# Fitting an antibody Fv to an HxlR-type helix-turn-helix protein

An aspartate on one of the target's helices is the most distinctive residue of this site, with both the first and second heavy-chain CDRs gathered around it in the starting model. The target is a bacterial HTH HxlR-type domain-containing protein, and the binder is an antibody Fv. All structures here are predicted, and each effect comes from comparing computed interfaces, not from measurement.

Target sequence: MEKKSLPKCPIEATLRMTGCKWKILIIRDLLTGTKRFGELKKSVSGITQKVLTSKLRELEEDGLIERKVYPQIPPKVEYTLTDVGYSLRPVIDCLKEWGRDYKKYTKLLERMKG

Starting Fv: VH: EVQLVQSGPELKKPGASVKVSCKASGYTFTKHAMNWVRQAPGQGLEWMGWILTSTGEPTYADDFKGRFVFSLDTSVSTAYLQISSLKAEDTAVYYCERPGFEYNWGQGTLVTVSS VL: DIQVTQSPSSLSASVGDRVTITCITSTDEDYVVNWYQQKPGKVPKLLISGTSRLQPGVPSRFSGSGSGTDFTLTISSLQPEDVATYYCLQVGYLPYTFGQGTKVEIK

Modelled complex:
Amino acid sequence: MEKKSLPKCPIEATLRMTGCKWKILIIRDLLTGTKRFGELKKSVSGITQKVLTSKLRELEEDGLIERKVYPQIPPKVEYTLTDVGYSLRPVIDCLKEWGRDYKKYTKLLERMKG
Amino acid sequence: EVQLVQSGPELKKPGASVKVSCKASGYTFTKHAMNWVRQAPGQGLEWMGWILTSTGEPTYADDFKGRFVFSLDTSVSTAYLQISSLKAEDTAVYYCERPGFEYNWGQGTLVTVSS
Amino acid sequence: DIQVTQSPSSLSASVGDRVTITCITSTDEDYVVNWYQQKPGKVPKLLISGTSRLQPGVPSRFSGSGSGTDFTLTISSLQPEDVATYYCLQVGYLPYTFGQGTKVEIK
Repeated sequence: MEKKSLPKCPIEATLRMTGCKWKILIIRDLLTGTKRFGELKKSVSGITQKVLTSKLRELEEDGLIERKVYPQIPPKVEYTLTDVGYSLRPVIDCLKEWGRDYKKYTKLLERMKG
Repeated sequence: EVQLVQSGPELKKPGASVKVSCKASGYTFTKHAMNWVRQAPGQGLEWMGWILTSTGEPTYADDFKGRFVFSLDTSVSTAYLQISSLKAEDTAVYYCERPGFEYNWGQGTLVTVSS
Repeated sequence: DIQVTQSPSSLSASVGDRVTITCITSTDEDYVVNWYQQKPGKVPKLLISGTSRLQPGVPSRFSGSGSGTDFTLTISSLQPEDVATYYCLQVGYLPYTFGQGTKVEIK
């Protein structure tokens, strides 16, 4: 399926490519190296097999990951980030840092309630 | 088969420049980033940074911002490391390394800086 | 602000011994490390990626584990060809950071 052109706004373009919680978490896990389907299903908490399959296909179509099938019995399938996929590392790092800071804020709010 | 072949050893004086090449074969060059790693004689490994081969955009570790420049020539599937204003402490082996399904290392390039 | 501390800096063990090398990161986030082997005069070789994923062609006596800040490389039965320096690399946050290395020798 052919993709439409990206939006003019850079943030909107980024969200179109990564705006699914599942895609971001898959990219996060592949930043640490090549993984098999089962490894990703285990590491991305709560993802279903159907959703993981769909998101991996979308990521491959968008050029963010590569898929390799090894012709063996049983077949081995691996996924790895492309160059463009790796370019999301700074975005992932920013999300991690903001999330950490927010967790600290929520702990402060818990202590102040009363 | 993925191969990374680096240029030969260099002997330089302080203040000179050097350009190390890393020629890639066996894969689509622009699909995989290229890392650079340094190892001074008798010392451990240091991650210097990477260059995105699709865009040419580099990322440097803090200690390597300034005199160290990553670049590419995609027409010949080659990554480069240029070091300007060479200092004695730049004496090291410099490796290129490609991440992916398998991690492939160049053979290393010794750069020696001495008066 | 990530620091990676490897221990021990060196060790000497007998053939057949179980060897454990530890890599500690400076924060209690969920980091991920890779482990590399460098034999004298050779280029580094990736043994384990993603904390525990053994690379093709690496003997099964090598294993990796850990979470949070503490990571280990284990050689279940040390062999003469395992004489090398071992490095961990944290790949959780930029910039990536190598440990100082652990030199493994045979008694």

Numbering runs sequentially along each chain. Binder residues are labelled heavy-chain or light-chain, and the rest belong to the target.

The aspartate is D83, and its helical neighbours Y86 and R89 lie where the two antibody chains meet. CDR-H3 reaches the T34 loop and the strands carrying E66, K68, E78 and T80, while the light chain covers T32, E39, K96 and R100. Each variant is made from the running best and compared with it.

## 1. Heavy-chain G100N

Heavy-chain G100N gives a predicted gain and becomes the running best. The CDR-H3 glycine offers only a backbone hydrogen bond to T34. Asparagine instead packs against T80 and hydrogen-bonds to it and to the L81 backbone, a natural use for a short amide beside a strand.

Nearby, heavy-chain E102 picks up a salt bridge to K68 and a hydrogen bond to Y70, although heavy-chain F101 loses R67 and Y79, and heavy-chain A33 its bond to D83. The benefit probably comes from the loop reseating as well as from the amide itself.

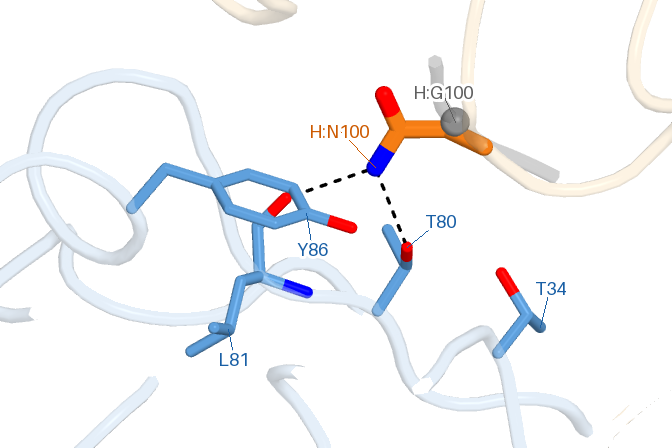
Heavy-chain G100N near T34, T80, L81 and Y86, with the old side chain in gray, the new one in orange and target residues in blue. Throughout, dashed lines are the polar contacts of just the one model drawn; the discussion ignores those that don't recur across predictions.

## 2. Light-chain G92A

Light-chain G92A leaves predicted affinity essentially unchanged and is not kept. The glycine, in CDR-L3, makes backbone hydrogen bonds to R89 and K96, and alanine retains only the one to R89. There seems to be room for a methyl group, but it finds nothing to pack against.

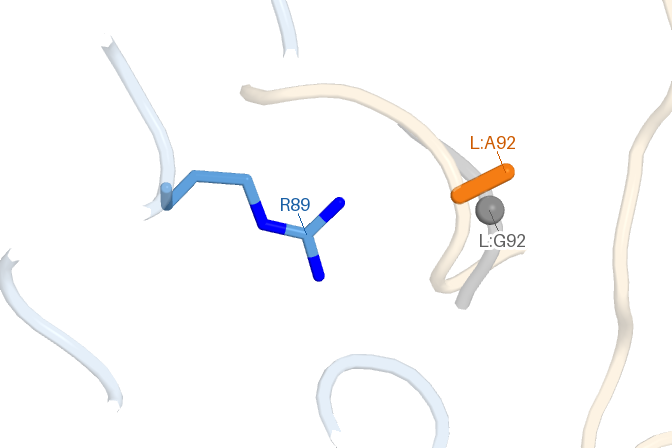
Light-chain G92A beside target R89.

## 3. Heavy-chain Y103W

With heavy-chain Y103W, predicted affinity decreases sharply. In the running best, this CDR-H3 tyrosine rests on T34 and hydrogen-bonds to its backbone. The tryptophan variant cannot be placed reliably on the target, so there are no new contacts to read. A plausible explanation is that the broader indole cannot reproduce the phenol's fit and hydrogen-bond geometry.

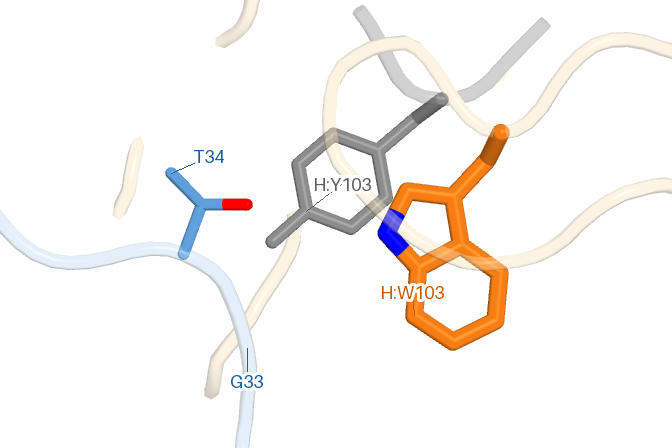
Heavy-chain Y103W beside target G33 and T34.

## 4. Heavy-chain P99D + Y103K

Heavy-chain P99D + Y103K brings a large predicted loss. The proline's backbone hydrogen bond to Y86 and the tyrosine's hold on T34 give way to a model with no trustworthy binding mode. The edits put charges into CDR-H3 while removing a backbone constraint and an aromatic ring. Either could do harm, and this variant cannot separate them.

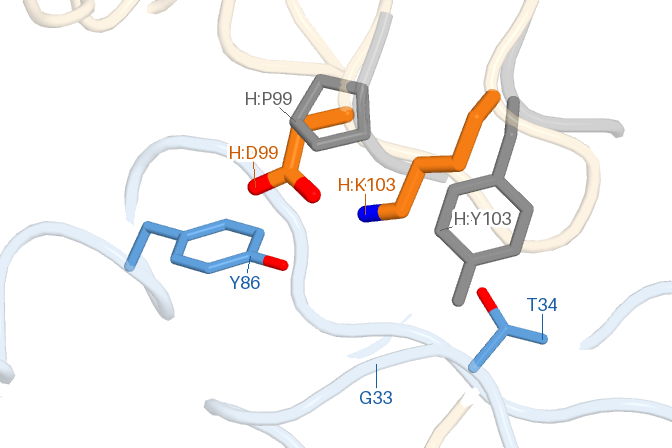
Heavy-chain P99D + Y103K laid onto the earlier design's pose, with target G33, T34 and Y86.

## 5. Light-chain G92W

Predicted affinity increases with light-chain G92W, which is carried forward. Tryptophan preserves the glycine's backbone hydrogen bonds to R89 and K96 and adds packing against R28, T32 and K96. Arginine and lysine have long aliphatic stems that suit an indole, and the ring apparently reaches a surface that alanine is too short to touch. Across the interface, heavy-chain A33 regains its backbone bond to D83, and heavy-chain T53 adds a hydrogen bond to the same aspartate.

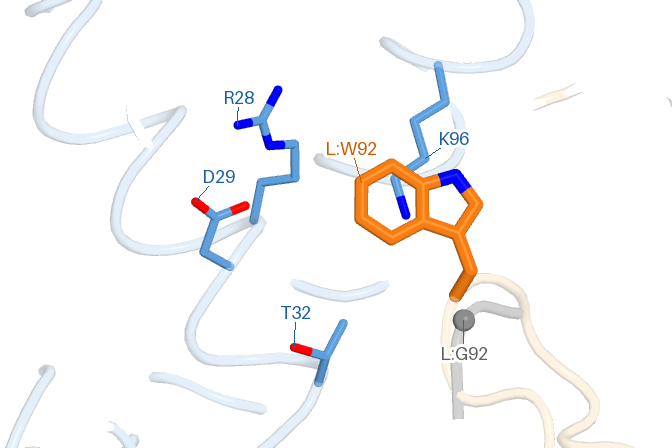
Light-chain G92W among target R28, D29, T32 and K96.

## 6. Heavy-chain A33V

Heavy-chain A33V yields a predicted gain and joins the running best. In CDR-H1, the alanine's backbone hydrogen bond to D83 is replaced by valine packing against D83 and Y86. Heavy-chain P99 draws back from Y86 at the same time. The trade suggests that a larger nonpolar side chain against this helix is worth more than the bond it displaces.

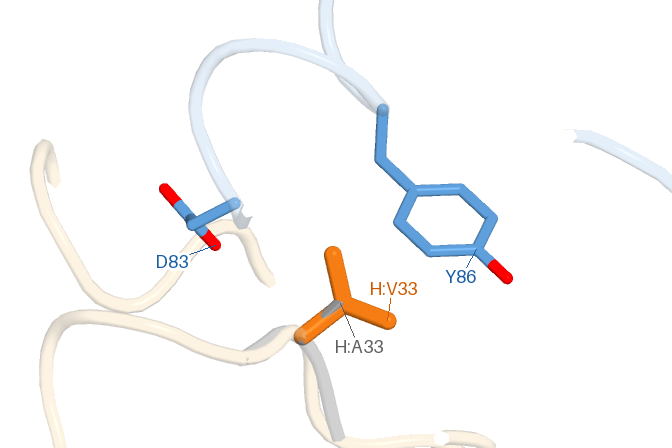
Heavy-chain A33V against target D83 and Y86.

## 7. Heavy-chain S54H + F101S

A large predicted loss follows heavy-chain S54H + F101S. In CDR-H2, histidine keeps the serine's hydrogen bonds and packing with D83 and also reaches V84. The change in CDR-H3 is more drastic. Phenylalanine spans T34, E66, K68, E78 and T80, with a backbone bond to T34, whereas serine makes no lasting contact. Heavy-chain N100 also loses its hydrogen bond to T80. The missing ring is the likelier cause, though the histidine is not tested separately.

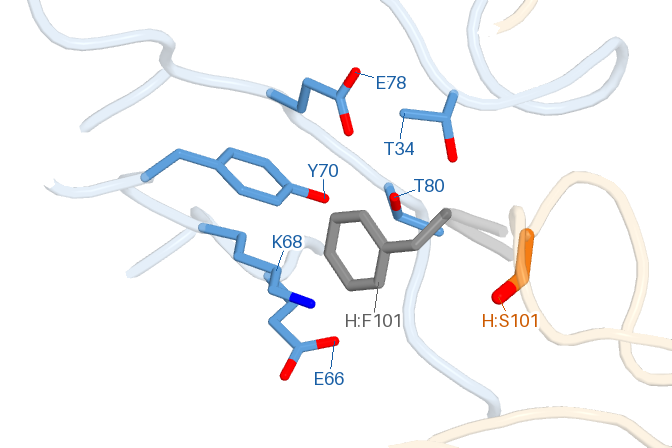
Heavy-chain F101S with target T34, E66, K68, Y70, E78 and T80.

## 8. Heavy-chain V33L

Heavy-chain V33L makes no appreciable difference to predicted affinity, so valine stays. Leucine still packs on Y86 but no longer on D83. Hydrogen bonds from heavy-chain T53 to D83 and from light-chain R53 to the T34 backbone also drop out, and the contacts do not explain why these losses cost so little. Packing on Y86 is what the two side chains share, and it may be what matters here.

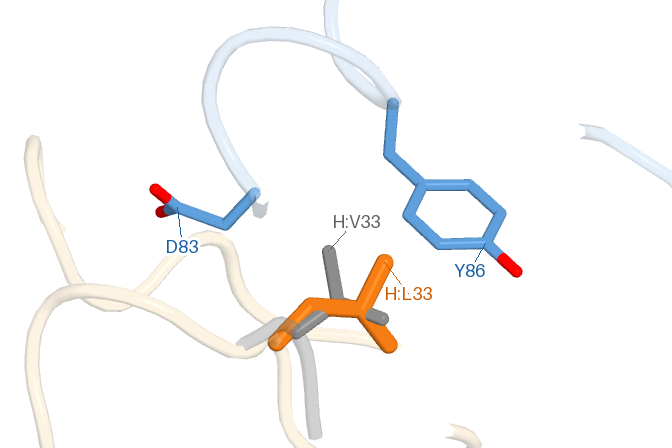
Heavy-chain V33L next to target D83 and Y86.

## 9. Heavy-chain S54D

Predicted affinity decreases steeply with heavy-chain S54D. Serine sits against D83, hydrogen-bonding through both backbone and side chain, while the aspartate variant finds no dependable pose. Charge repulsion is the natural inference, since the edit would bring a second carboxylate right up to the one that CDR-H2 surrounds.

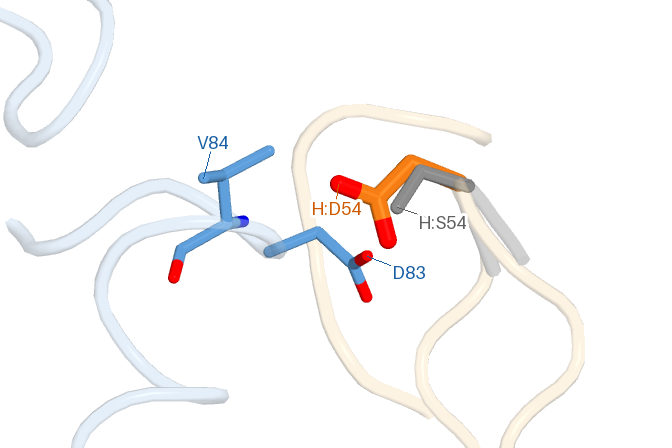
Heavy-chain S54D laid onto the earlier design's pose, beside target D83 and V84.

## 10. Heavy-chain Y103N

Heavy-chain Y103N produces a large predicted loss. Asparagine can form hydrogen bonds, but it makes no consistent target contact where tyrosine both packs on T34 and bonds to its backbone. It is probably too short. The disturbance spreads, with heavy-chain E102 losing its salt bridge to K68 and light-chain R53 its bond to T34. A new hydrogen bond from light-chain Y96 to the L31 backbone does not make up the difference.

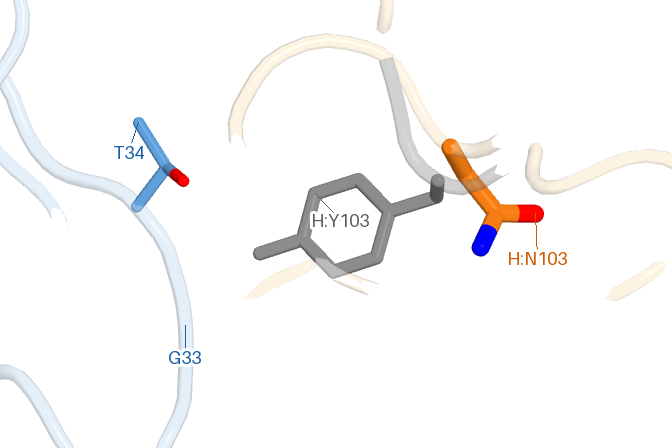
Heavy-chain Y103N near target G33 and T34.

## 11. Heavy-chain P99L + light-chain V91I

Combining heavy-chain P99L + light-chain V91I gives a predicted loss. Locally, both look reasonable. Leucine packs on Y86, which the proline now only grazes, and isoleucine in CDR-L3 keeps the valine's packing on T32 and backbone bond to R89. However, heavy-chain N100 loses its contacts with T80 and L81. The proline may hold CDR-H3 in the shape its neighbour needs, although the light-chain edit could also contribute.

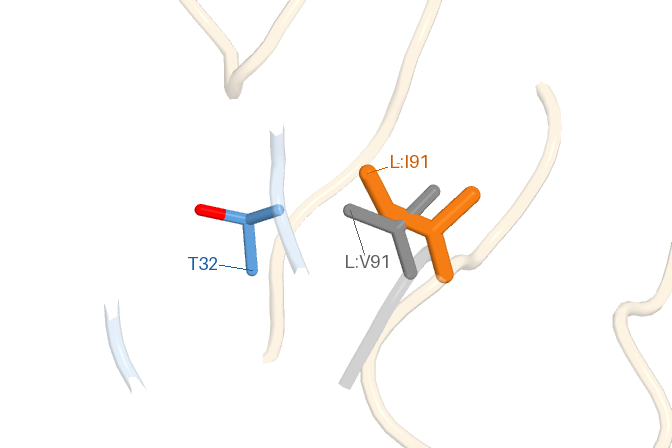
Light-chain V91I against target T32.

## 12. Heavy-chain Y103K

On its own, heavy-chain Y103K causes a large predicted loss. The tyrosine's packing and hydrogen bond at T34 are replaced by no credible pose, so the lysine could account for the result of variant 4 without help from heavy-chain P99D. With tryptophan, asparagine and lysine all faring badly, the position appears to need tyrosine's particular combination of a flat ring and a hydroxyl at the right distance.

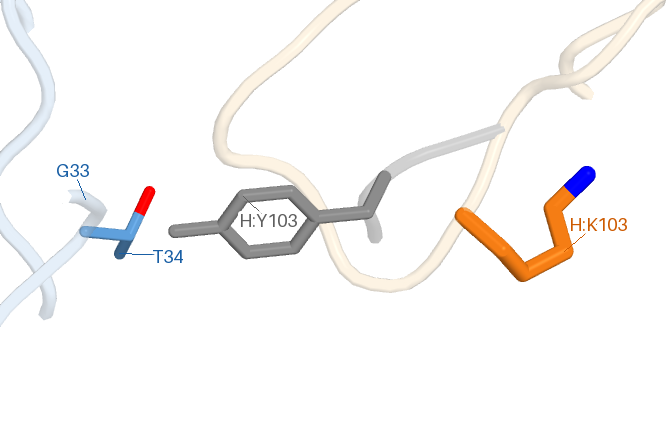
Heavy-chain Y103K by target G33 and T34.

## 13. Heavy-chain N100G + light-chain V32L

Predicted affinity decreases with heavy-chain N100G + light-chain V32L. In CDR-L1, leucine packs on T32 just as valine does. The restored glycine gives up T80 and L81 for its old backbone bond to T34, and heavy-chain E102 loses its salt bridge to K68. Heavy-chain F101 loses its bond to T34 but regains R67 and Y79, and heavy-chain K31 pairs with E66. This largely reverses variant 1, pointing to the glycine as the main cause without clearing the leucine.

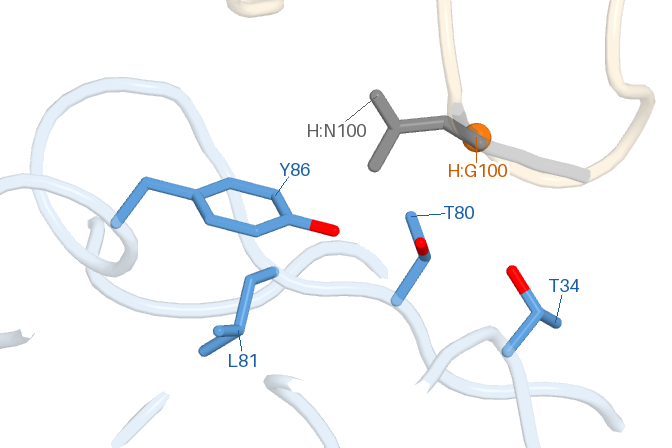
Heavy-chain N100G with target T34, T80, L81 and Y86.

## 14. Heavy-chain L52V + light-chain W92R

The pair heavy-chain L52V + light-chain W92R shows a predicted loss. Valine in CDR-H2 maintains the leucine's packing on D83 and S87. Arginine keeps T32 and the backbone bond to R89, but loses the tryptophan's contacts with K96 and sets a positive charge near R28, where the ring had packed. An unfavourable charge in this basic patch is the more convincing explanation, though the edits are not separated.

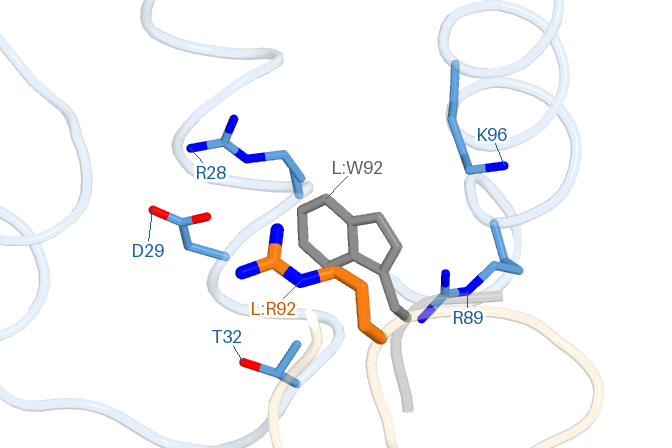
Light-chain W92R among target R28, D29, T32, R89 and K96.

## 15. Heavy-chain W50Y + light-chain R53N

Heavy-chain W50Y + light-chain R53N delivers a predicted gain, and both edits are carried forward. In CDR-H2, tyrosine keeps the tryptophan's packing on Y86 but lets go of R89. In CDR-L2, asparagine still touches E39 but gives up the arginine's salt bridges to E39 and E78 and its bond to the T34 backbone. It also removes a positive charge from beside R36.

Around them, heavy-chain L52 reaches Y86, and light-chain Y96 gains hydrogen bonds to Y86 and the L31 backbone, while light-chain V91 loses its bond to R89. Closer seating around Y86 or relief of repulsion may outweigh the lost salt bridges, but neither edit can be credited alone.

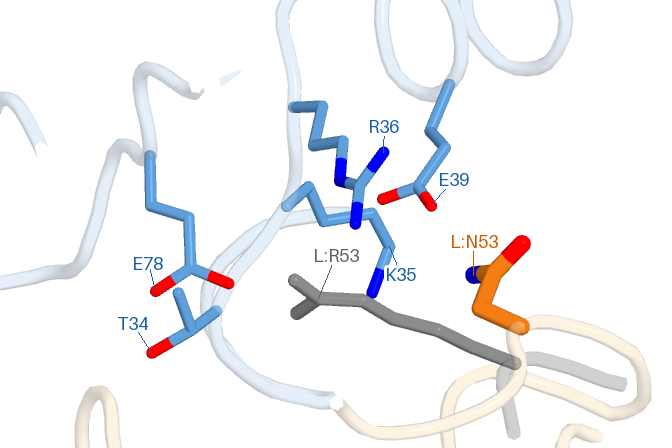
Light-chain R53N with target T34, K35, R36, E39 and E78.

## 16. Heavy-chain S54G

Predicted affinity holds about level with heavy-chain S54G, and the running best keeps its serine. Glycine retains the backbone hydrogen bond to D83 while losing the side-chain bond and packing. The hydroxyl therefore seems dispensable, which supports the view that aspartate here does harm by adding a charge.

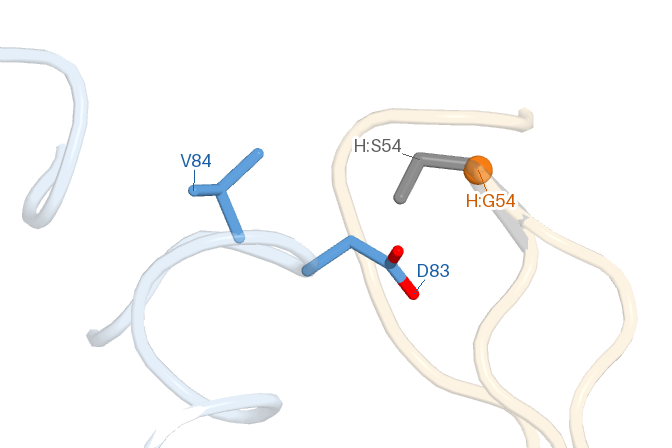
Heavy-chain S54G beside target D83 and V84.

## 17. Heavy-chain F101V

Heavy-chain F101V results in a large predicted loss. Valine preserves the backbone bond to T34 and the packing on T80, but not the phenylalanine's packing on T34, E66, K68 and E78. Hydrogen bonds from heavy-chain N100 to T80 and heavy-chain E102 to Y70 also disappear. Being hydrophobic is apparently not enough: the broad ring seems to cover the strands and steady its neighbours, consistent with variant 7.

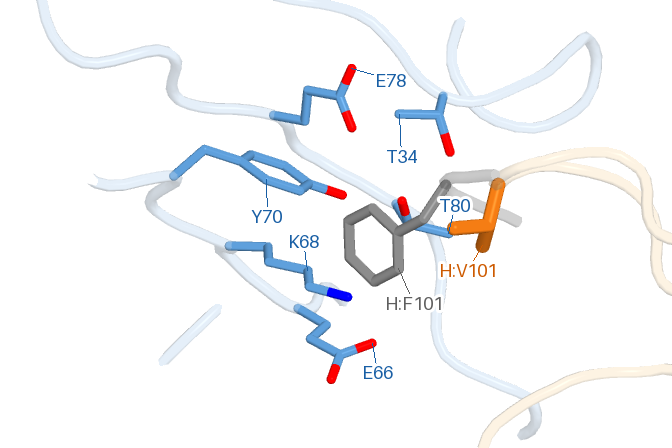
Heavy-chain F101V facing target T34, E66, K68, Y70, E78 and T80.

## The resulting design

The overall best is variant 15, carrying heavy-chain A33V + W50Y + G100N and light-chain R53N + G92W. It shows a large predicted gain over the starting Fv, and its interface is modelled with confidence.

Final Fv: VH: EVQLVQSGPELKKPGASVKVSCKASGYTFTKHVMNWVRQAPGQGLEWMGYILTSTGEPTYADDFKGRFVFSLDTSVSTAYLQISSLKAEDTAVYYCERPNFEYNWGQGTLVTVSS VL: DIQVTQSPSSLSASVGDRVTITCITSTDEDYVVNWYQQKPGKVPKLLISGTSNLQPGVPSRFSGSGSGTDFTLTISSLQPEDVATYYCLQVWYLPYTFGQGTKVEIK

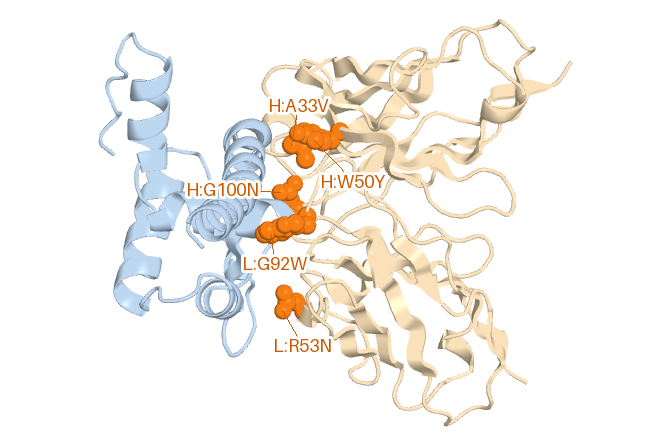
The final complex, with the target in pale blue, the binder in pale orange and side chains that differ from the start as orange spheres.

## What this target wants from a binder

Over the strands and the T34 loop, the predictions favor aromatic anchors in CDR-H3: heavy-chain F101 spread across the sheet and heavy-chain Y103 bonded to the T34 backbone. Beside them, they favor a short amide at heavy-chain 100 to engage T80 and L81, with heavy-chain E102 meeting K68 and Y70. Keeping heavy-chain P99 is prudent, though it is only changed alongside other edits.

Along the D83 helix, the models prefer valine or leucine at heavy-chain 33 against Y86 and accept a small, neutral residue at heavy-chain 54. The patch formed by R28, T32 and K96 suits a large, uncharged ring at light-chain 92. Heavy-chain Y50 and light-chain N53 are favored as a pair, even at the price of salt bridges.

The predictions argue against shrinking heavy-chain F101, replacing heavy-chain Y103 or placing an acid beside D83, and, less certainly, against a positive charge beside R28.